The target is a bacterial flavodoxin-like domain-containing protein: MKILVVYYSYSGITRRLAEDIALITGGDLREIKPQKPYSFSYNTAVKEAREEIERGYCPPLIQGTESVEDADIIFIGSPNWLKTFAPPVLSFLKAVDLDGKTIIPFCTHGGGGFGRMIEDYKNECKNSIIKEGIALKGDYSFDELKNRLNSNM

The starting design is a 79-residue minibinder: VDDLEELPEPGGTREDAQLMNYMDARYQIHEARENGEEPSPRHVRIARKLREILEKSFSPGEIRYFEKRFEEKYGVKLN

A model of the two together, with the target as the first chain:
Amino acid sequence: MKILVVYYSYSGITRRLAEDIALITGGDLREIKPQKPYSFSYNTAVKEAREEIERGYCPPLIQGTESVEDADIIFIGSPNWLKTFAPPVLSFLKAVDLDGKTIIPFCTHGGGGFGRMIEDYKNECKNSIIKEGIALKGDYSFDELKNRLNSNM
Amino acid sequence: VDDLEELPEPGGTREDAQLMNYMDARYQIHEARENGEEPSPRHVRIARKLREILEKSFSPGEIRYFEKRFEEKYGVKLN
């Protein structure tokens, strides 16, 4: 059984969660990197992200679209942006073949959990098994993460 | 970056907002110093206040981790 941990991160919080998941599961870590990073001006980045999400935009990626054929389980991580995954994750979903894969979503959130993120994964990945997933606040504990992983595996 | 107590809740996480606003303020302070200028008192106040808030959730080592990722991602320095 081969585990891949794929993520997009804006501030580094989702990256830290992805690294912890990879540490616990022994999975391989893969970062999704858009060609143009969102502004480090937070208010500007929110406007950029809102416009992209509302129109379903798929930003070009410079990293993360390598084949997933060898993975059995794919963790896919994103911050919760406007109740769903960030646009670079959409670019990833459209770039790789996820048919027959087990997908375990994970996100960091400010209190809204997944929002509509699970529904959006099901809409994009119709031939994948979408698990319940792991939605955590940015200051989660390691024990909390271990418990959520046991529930999904 | 405006008054922290009046910042709107973002479309992302609260921690994303806090971290990015902190690092933006740190960047503005660094840029002023690199230009031979005194940093804006507002940027100094914001950086100090956000650092205090971040330390409630993250260790100093974790904050250094986030700072390094920011510097790499945007090709900037915070010190």
């Amino acid at each position: 059984m081969k585990i891949l941990v794929v993520y997009y991160s804006y501030s580094g919080i989702t990256r830290r969660l992805a690294e912890d998941i990879a540490l616990i599961t022994g999975g391989d870590l893969r970062e999704i990197k858009p060609q143009k990073p969102y502004s480090f001006s937070y208010n500007t980045a929110v406007k950029e992200a809102r416009e992209e999400i509302e129109r379903g935009y798929c930003p070009p990626l410079i990293q993360g679209t390598e084949s997933v054929e060898d993975a059995d389980i794919i963790f896919i991580g994103s911050p919760n942006w406007l109740k769903t995954f960030a646009p670079p994750v959409l670019s990833f979903l459209k770039a790789v073949d996820l048919d027959g894969k087990t997908i375990i979503p994970f996100c960091t959130h400010g209190g809204g959990g997944f929002g509509r993120m699970i529904e959006d994964y099901k809409n994009e990945c119709k031939n994948s098994i979408i698990k319940e997933g792991i939605a955590l606040k940015g200051d989660y504990s390691f024990d909390e993460l271990k418990n959520r992983l046991n529930s999904n595996m | 970056v405006d008054d922290l107590e009046e910042l709107p809740e973002p479309g992302g996480t609260r921690e994303d907002a806090q971290l990015m606003n902190y690092m933006d303020a740190r960047y503005q302070i660094h840029e002023a110093r690199e230009n031979g200028e005194e940093p804006s008192p507002r940027h100094v106040r914001i950086a100090r206040k956000l650092r205090e808030i971040l330390e409630k959730s993250f260790s100093p080592g974790e904050i250094r981790y986030f700072e390094k990722r920011f510097e790499e991602k945007y090709g900037v320095k915070l010190n």

The site combines a loop patch of target residues Tyr10, Ser11 and Phe40 with nearby Ile13 and Tyr42 and the charged side chains of Arg15, Arg16, Glu19 and Asp139. The binder covers it mainly with its first and third helices and adjoining loops. All structures and binding effects here are computed, not measured, and may be mistaken. Each mutant is made from the best design so far, the current lead, and compared with it.

What do Asp16→Leu and Tyr65→Trp together do to binding? They sharply reduce it, by prediction. In the current lead, Asp16 on the first helix hydrogen-bonds to target Ser11, and Tyr65 on the third to target Arg15 and Glu19. Leucine's side chain cannot hydrogen-bond and tryptophan lacks the hydroxyl, which may be why the mutant has no reliable placement. Either swap could be responsible.

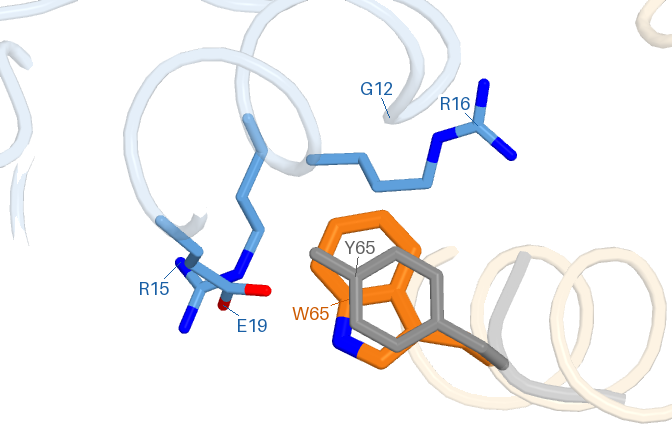
Tyr65→Trp is shown with the old side chain in gray, the new one in orange, and target Gly12, Arg15, Arg16 and Glu19 in blue. Throughout, dashed lines are the polar contacts of just the one model drawn; only those that persist from model to model count as bonds in the text.

If you ordered the Glu62→Ile mutant, should you expect better or worse binding? Much worse; predicted binding drops steeply. Binder Glu62, on the third helix, forms a salt bridge with target Arg16. Isoleucine offers that arginine no opposite charge, a plausible reason why no convincing complex emerges.

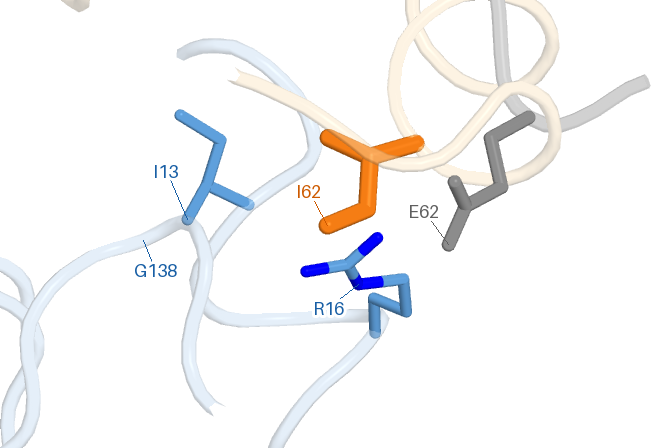
Glu62→Ile is shown with target Ile13, Arg16 and Gly138.

Is the Lys73→Arg mutant a stronger binder? No, it is predicted to be equivalent. From the third helix, both side chains donate hydrogen bonds to the backbone of target Ser9 and Tyr10. Arginine adds a salt bridge to target Glu31, but without evident benefit, so lysine stays.

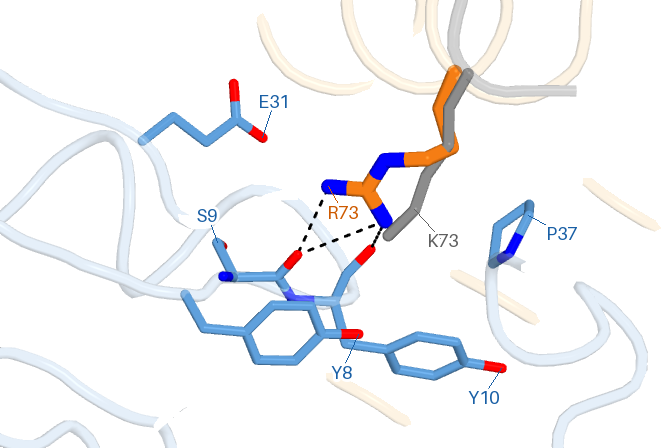
Lys73→Arg is shown with target Ser9, Tyr10 and Glu31.

Could Gly12→Lys with Phe70→Tyr give a tighter hold? No, the modelled hold is far looser. Binder loop residue Gly12 only grazes target Asn80 and Trp81, while Phe70 on the third helix rests against target Phe40. Lysine might crowd the loop, or the new hydroxyl might disturb aromatic packing, but the mutant's position is too uncertain to tell.

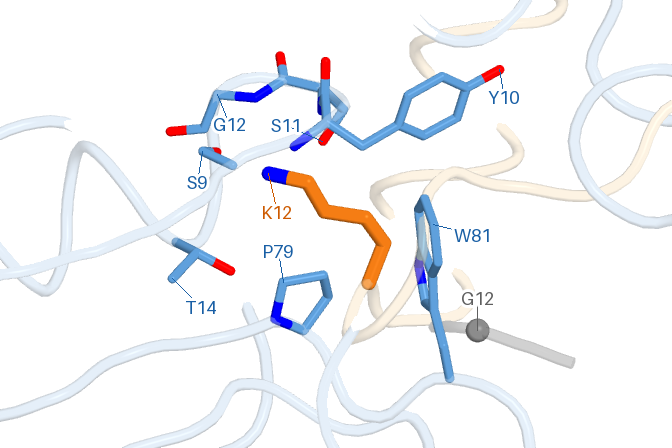
Gly12→Lys is shown with target Tyr10, Ser11, Pro79 and Trp81.

Would you keep or toss Asp16→Ile? Toss it; predicted binding worsens greatly. This swap alone removes the group that hydrogen-bonds to target Ser11, and the binder no longer docks convincingly. The position seems to need a polar side chain, so the earlier leucine may have been harmful too.

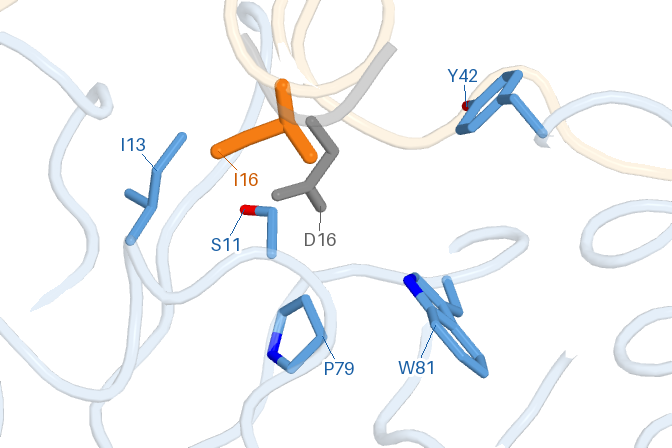
Asp16→Ile is shown with target Ser11, Ile13, Tyr42 and Trp81.

How does binding respond to Ala17→His plus Phe58→Tyr? It is predicted to fall sharply, leaving no dependable bound structure. Binder Ala17, on the first helix, lies against target Tyr42, and loop residue Phe58 against target Ile13, Arg16 and Gly138. Histidine may be too large for alanine's place, though the pair cannot establish which swap hurts.

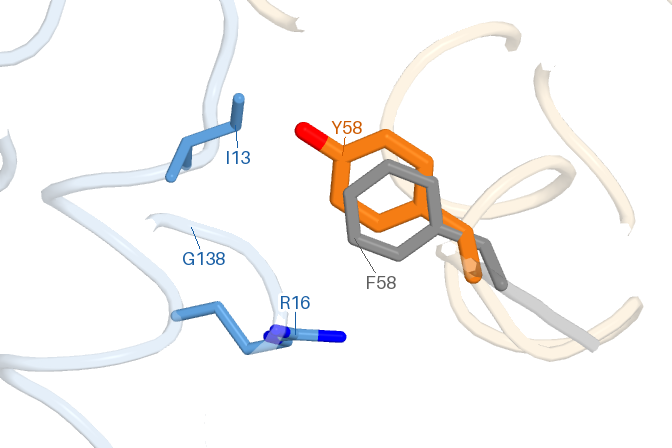
Phe58→Tyr is shown with target Ile13, Arg16 and Gly138.

Does Ser57→Ala bind better or worse than the current lead? Neither; the prediction is about the same. Both side chains, on the second helix, merely brush target Asp139. The hydroxyl appears to contribute little here, and the swap is not carried forward.

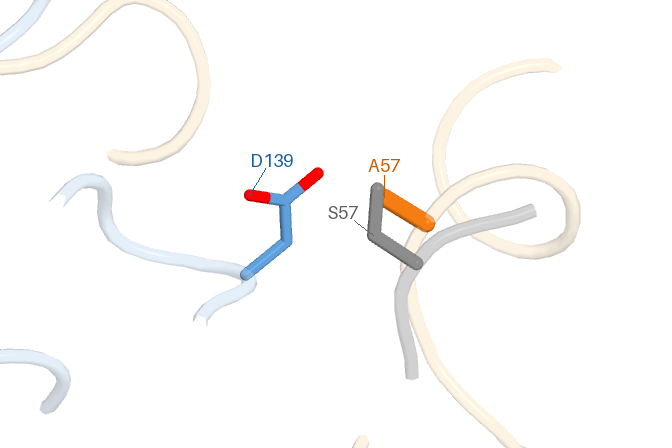
Ser57→Ala is shown with target Asp139.

Do Thr13→Ser and Leu19→Lys make a stronger binder? No, a far weaker one is predicted, with no clear seat on the target. Binder loop residue Thr13 touches target Thr108 and His109, and Leu19 on the first helix covers target Ser11 and Ile13. Putting a charge against nonpolar Ile13 could be costly, but losing threonine's methyl group may also matter.

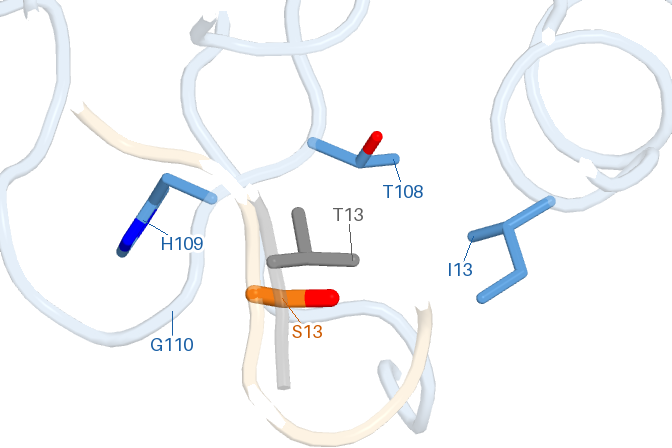
Thr13→Ser is shown with target Ile13, Thr108, His109 and Gly110.

Might Tyr74→Gln tighten the binder's grip? No, the computed grip is much looser, and the placement doubtful. Binder Tyr74, on the third helix, lies against target Pro37, Ser39 and Phe40 and hydrogen-bonds to the backbone of target Tyr38. Glutamine can also hydrogen-bond, but probably cannot replace the ring's reach and broad surface.

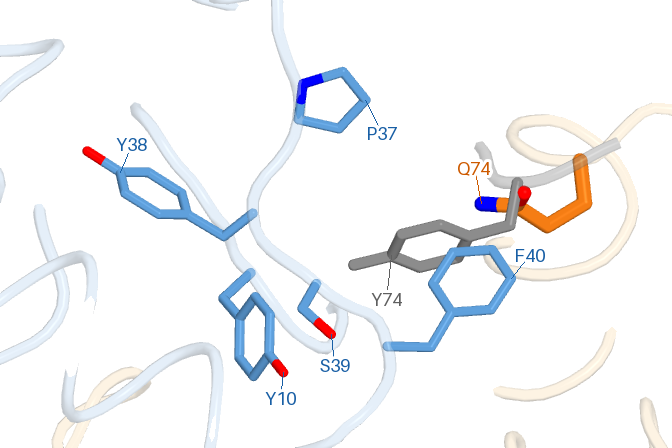
Tyr74→Gln is shown with target Pro37, Tyr38, Ser39 and Phe40.

Is Ala17→Val with Glu62→Trp one to keep or toss? Toss; predicted binding is far worse, and no trustworthy complex results. Valine adds bulk where alanine meets target Tyr42, and tryptophan gives up the salt bridge to target Arg16. Given the isoleucine result at binder position 62, that loss could suffice, leaving valine's effect unknown.

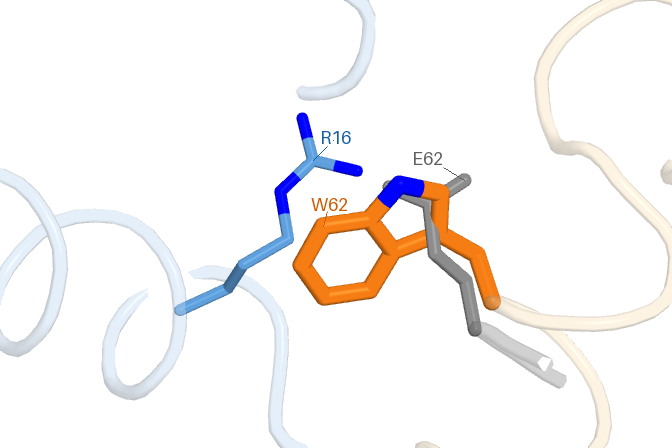
Glu62→Trp is shown with target Arg16.

What is the consequence of Glu62→Gln? Predicted binding is greatly reduced, again without a secure placement. Glutamine keeps roughly glutamate's shape and can hydrogen-bond, but is neutral. This is the clearest sign that target Arg16 needs a negative charge opposite it.

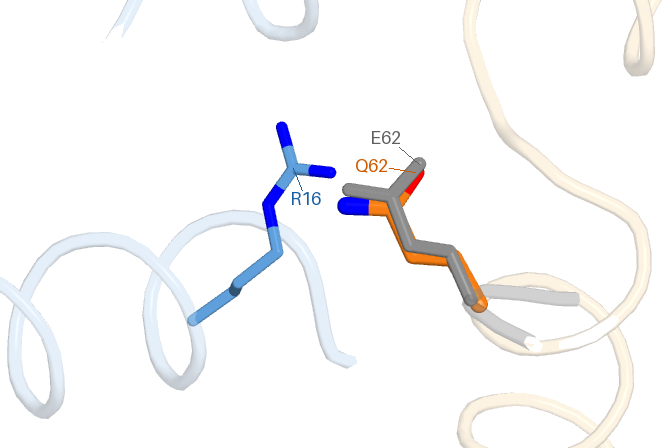
Glu62→Gln is shown with target Arg16.

Would ordering Asp16→Glu get you a better or worse binder? A better one; predicted binding improves. Glutamate retains the hydrogen bond to target Ser11, adds one to target Trp81 and leans against target Tyr10. Its extra methylene apparently lets the same acidic group reach both partners. This mutant becomes the current lead.

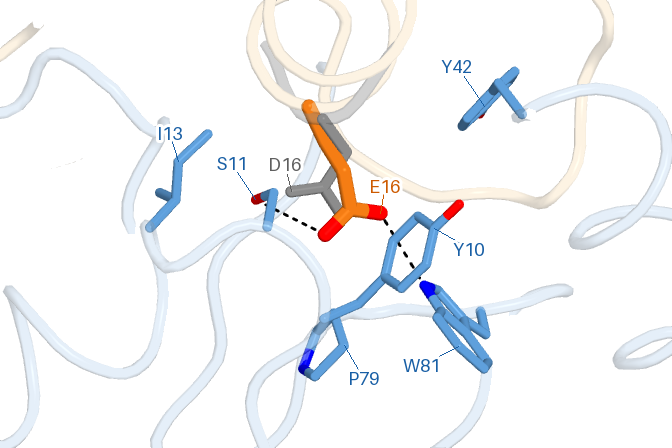
Asp16→Glu is shown with target Tyr10, Ser11 and Trp81.

Is the binder stronger with Glu16→Asp and Glu72→Arg? No, it is predicted to be much weaker, and cannot be placed reliably. The first swap gives back the reach to target Trp81, while Glu72 on the third helix has no consistent target contact. Yet this mutant is simply the starting design plus Arg72, so arginine may do harm of its own, which the contacts do not explain.

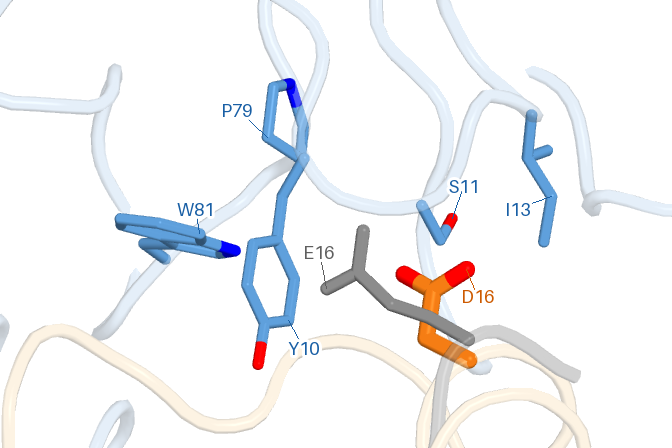
Glu16→Asp is shown with target Tyr10, Ser11 and Trp81.

Could Thr13→Asp and Phe58→Tyr tighten the hold? Yes, the modelled hold is tighter, and both join the current lead. Like threonine, Asp13 touches target His109, but it also hydrogen-bonds to the backbone of target Gly110 and, through its own backbone, to target Tyr42. Tyr58 stays against target Gly138 and Asp139, though both it and binder Phe66 lose touch with target Arg16. Elsewhere, binder Glu9, Pro10 and Glu15 gain contacts with target Val46, Arg50 and Gly138, respectively.

The loop around binder position 13 may be better seated, but neither swap earns sole credit. Since Tyr58 is tolerated here, His17 looks the likelier culprit in the earlier pairing.

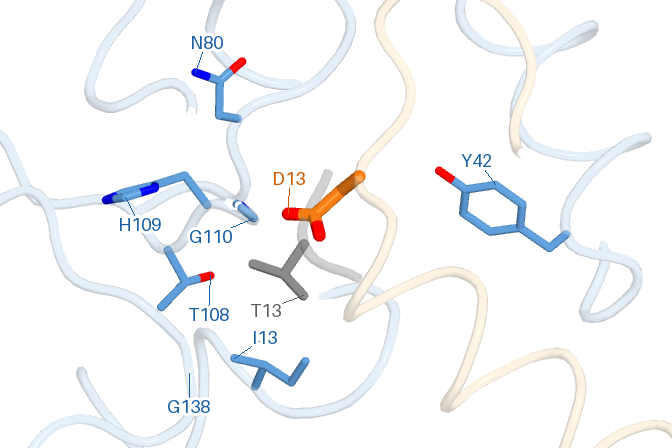
Thr13→Asp is shown with target Tyr42, His109 and Gly110.

Should Glu16→Tyr be kept or tossed? Tossed; computed binding worsens severely, with no credible docking. Glutamate's hydrogen bonds to target Ser11 and Trp81 are probably beyond a bulky ring with one hydroxyl. Polarity alone therefore seems insufficient: of the side chains tried here, only the acids are tolerated.

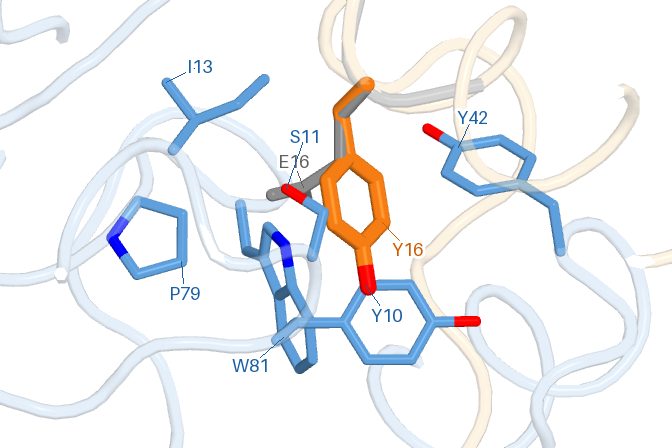
Glu16→Tyr is shown with target Tyr10, Ser11, Tyr42 and Trp81.

What does Glu9→Gln do to binding? It leaves predicted binding essentially unaltered. Binder loop residue Glu9 touches target Val46 and forms a salt bridge with target Arg50, whereas glutamine finds no lasting partner. Hydrogen bonds from the backbones of binder Pro10, Gly11 and Asp13 also disappear. The contacts do not explain why this costs so little, and the current lead keeps Glu9.

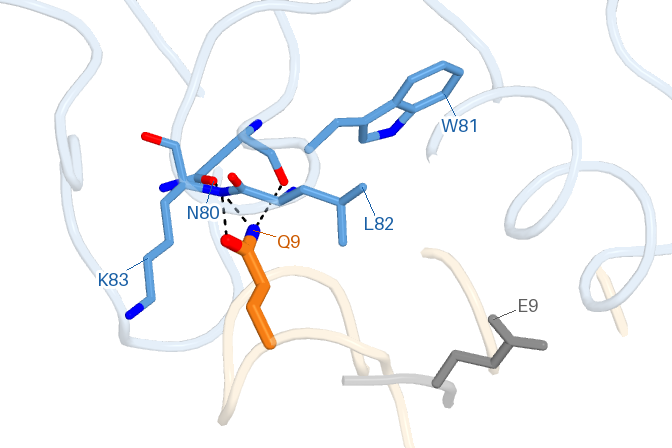
Glu9→Gln is shown with target Asn80, Trp81, Leu82 and Lys83.

Should you expect better or worse binding from Glu15→Tyr? Better; predicted binding improves, and the swap is kept. Binder Glu15, on the first helix, hydrogen-bonds to the backbone of target Gly138 but sits near the like charge of target Asp139. Tyrosine instead hydrogen-bonds to that aspartate and spreads over target Gly110, Lys137, Gly138 and Asp139. Relieved repulsion and broader packing probably both help.

Binder Gly12 and Tyr58 also gain hydrogen bonds to the target backbone at Gly110 and Gly138, respectively. In exchange, binder Glu9, Pro10 and Asp13 each lose a contact, and binder Arg14 approaches the like charge of target Lys137.

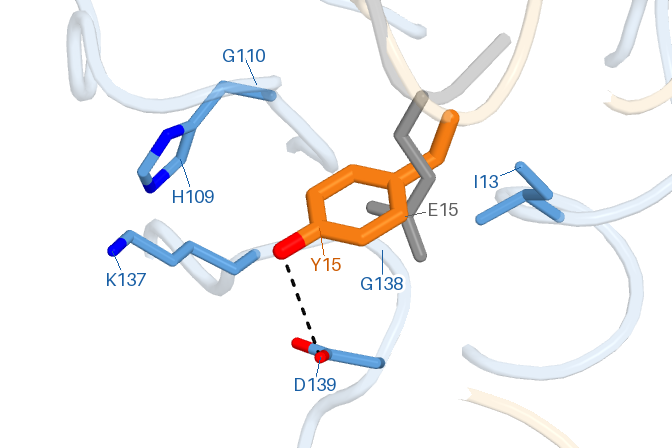
Glu15→Tyr is shown with target Gly110, Lys137, Gly138 and Asp139.

The best design overall carries Thr13→Asp, Glu15→Tyr, Asp16→Glu and Phe58→Tyr. Its interface is modelled with confidence, and it is predicted to bind far better than the starting design: VDDLEELPEPGGDRYEAQLMNYMDARYQIHEARENGEEPSPRHVRIARKLREILEKSYSPGEIRYFEKRFEEKYGVKLN

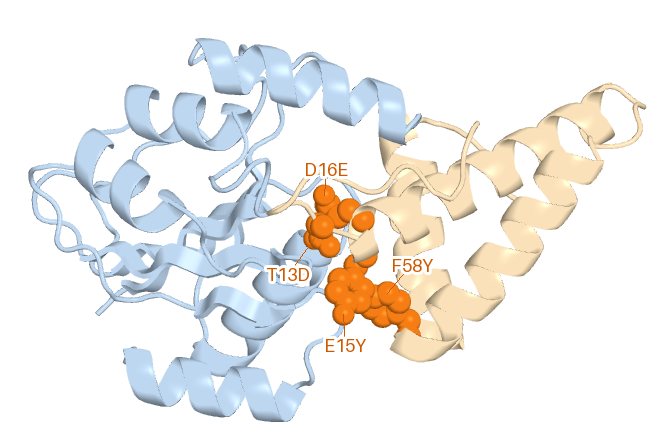
The final complex is shown with the target in pale blue, the binder in pale orange and the side chains that differ from the start as orange spheres.

For this target, the predictions favor two binder glutamates: one at position 16, long enough to reach target Ser11 and Trp81, and one at 62, pairing with target Arg16. They favor tyrosine over glutamate at binder position 15, beside target Asp139, and tyrosine at 74, against the target's Pro37 to Phe40 loop. Binder Asp13 and Tyr58 are supported as a pair. Binder Met20 lies across target Tyr10, Ser11, Phe40 and Tyr42, though its importance is untested.

The predictions argue against removing the charge at binder position 62, placing hydrophobic or aromatic side chains at 16, and giving up the ring at 74. More tentatively, since the evidence comes from paired swaps, they favor keeping 17 small and 19 nonpolar, and avoiding arginine at 72.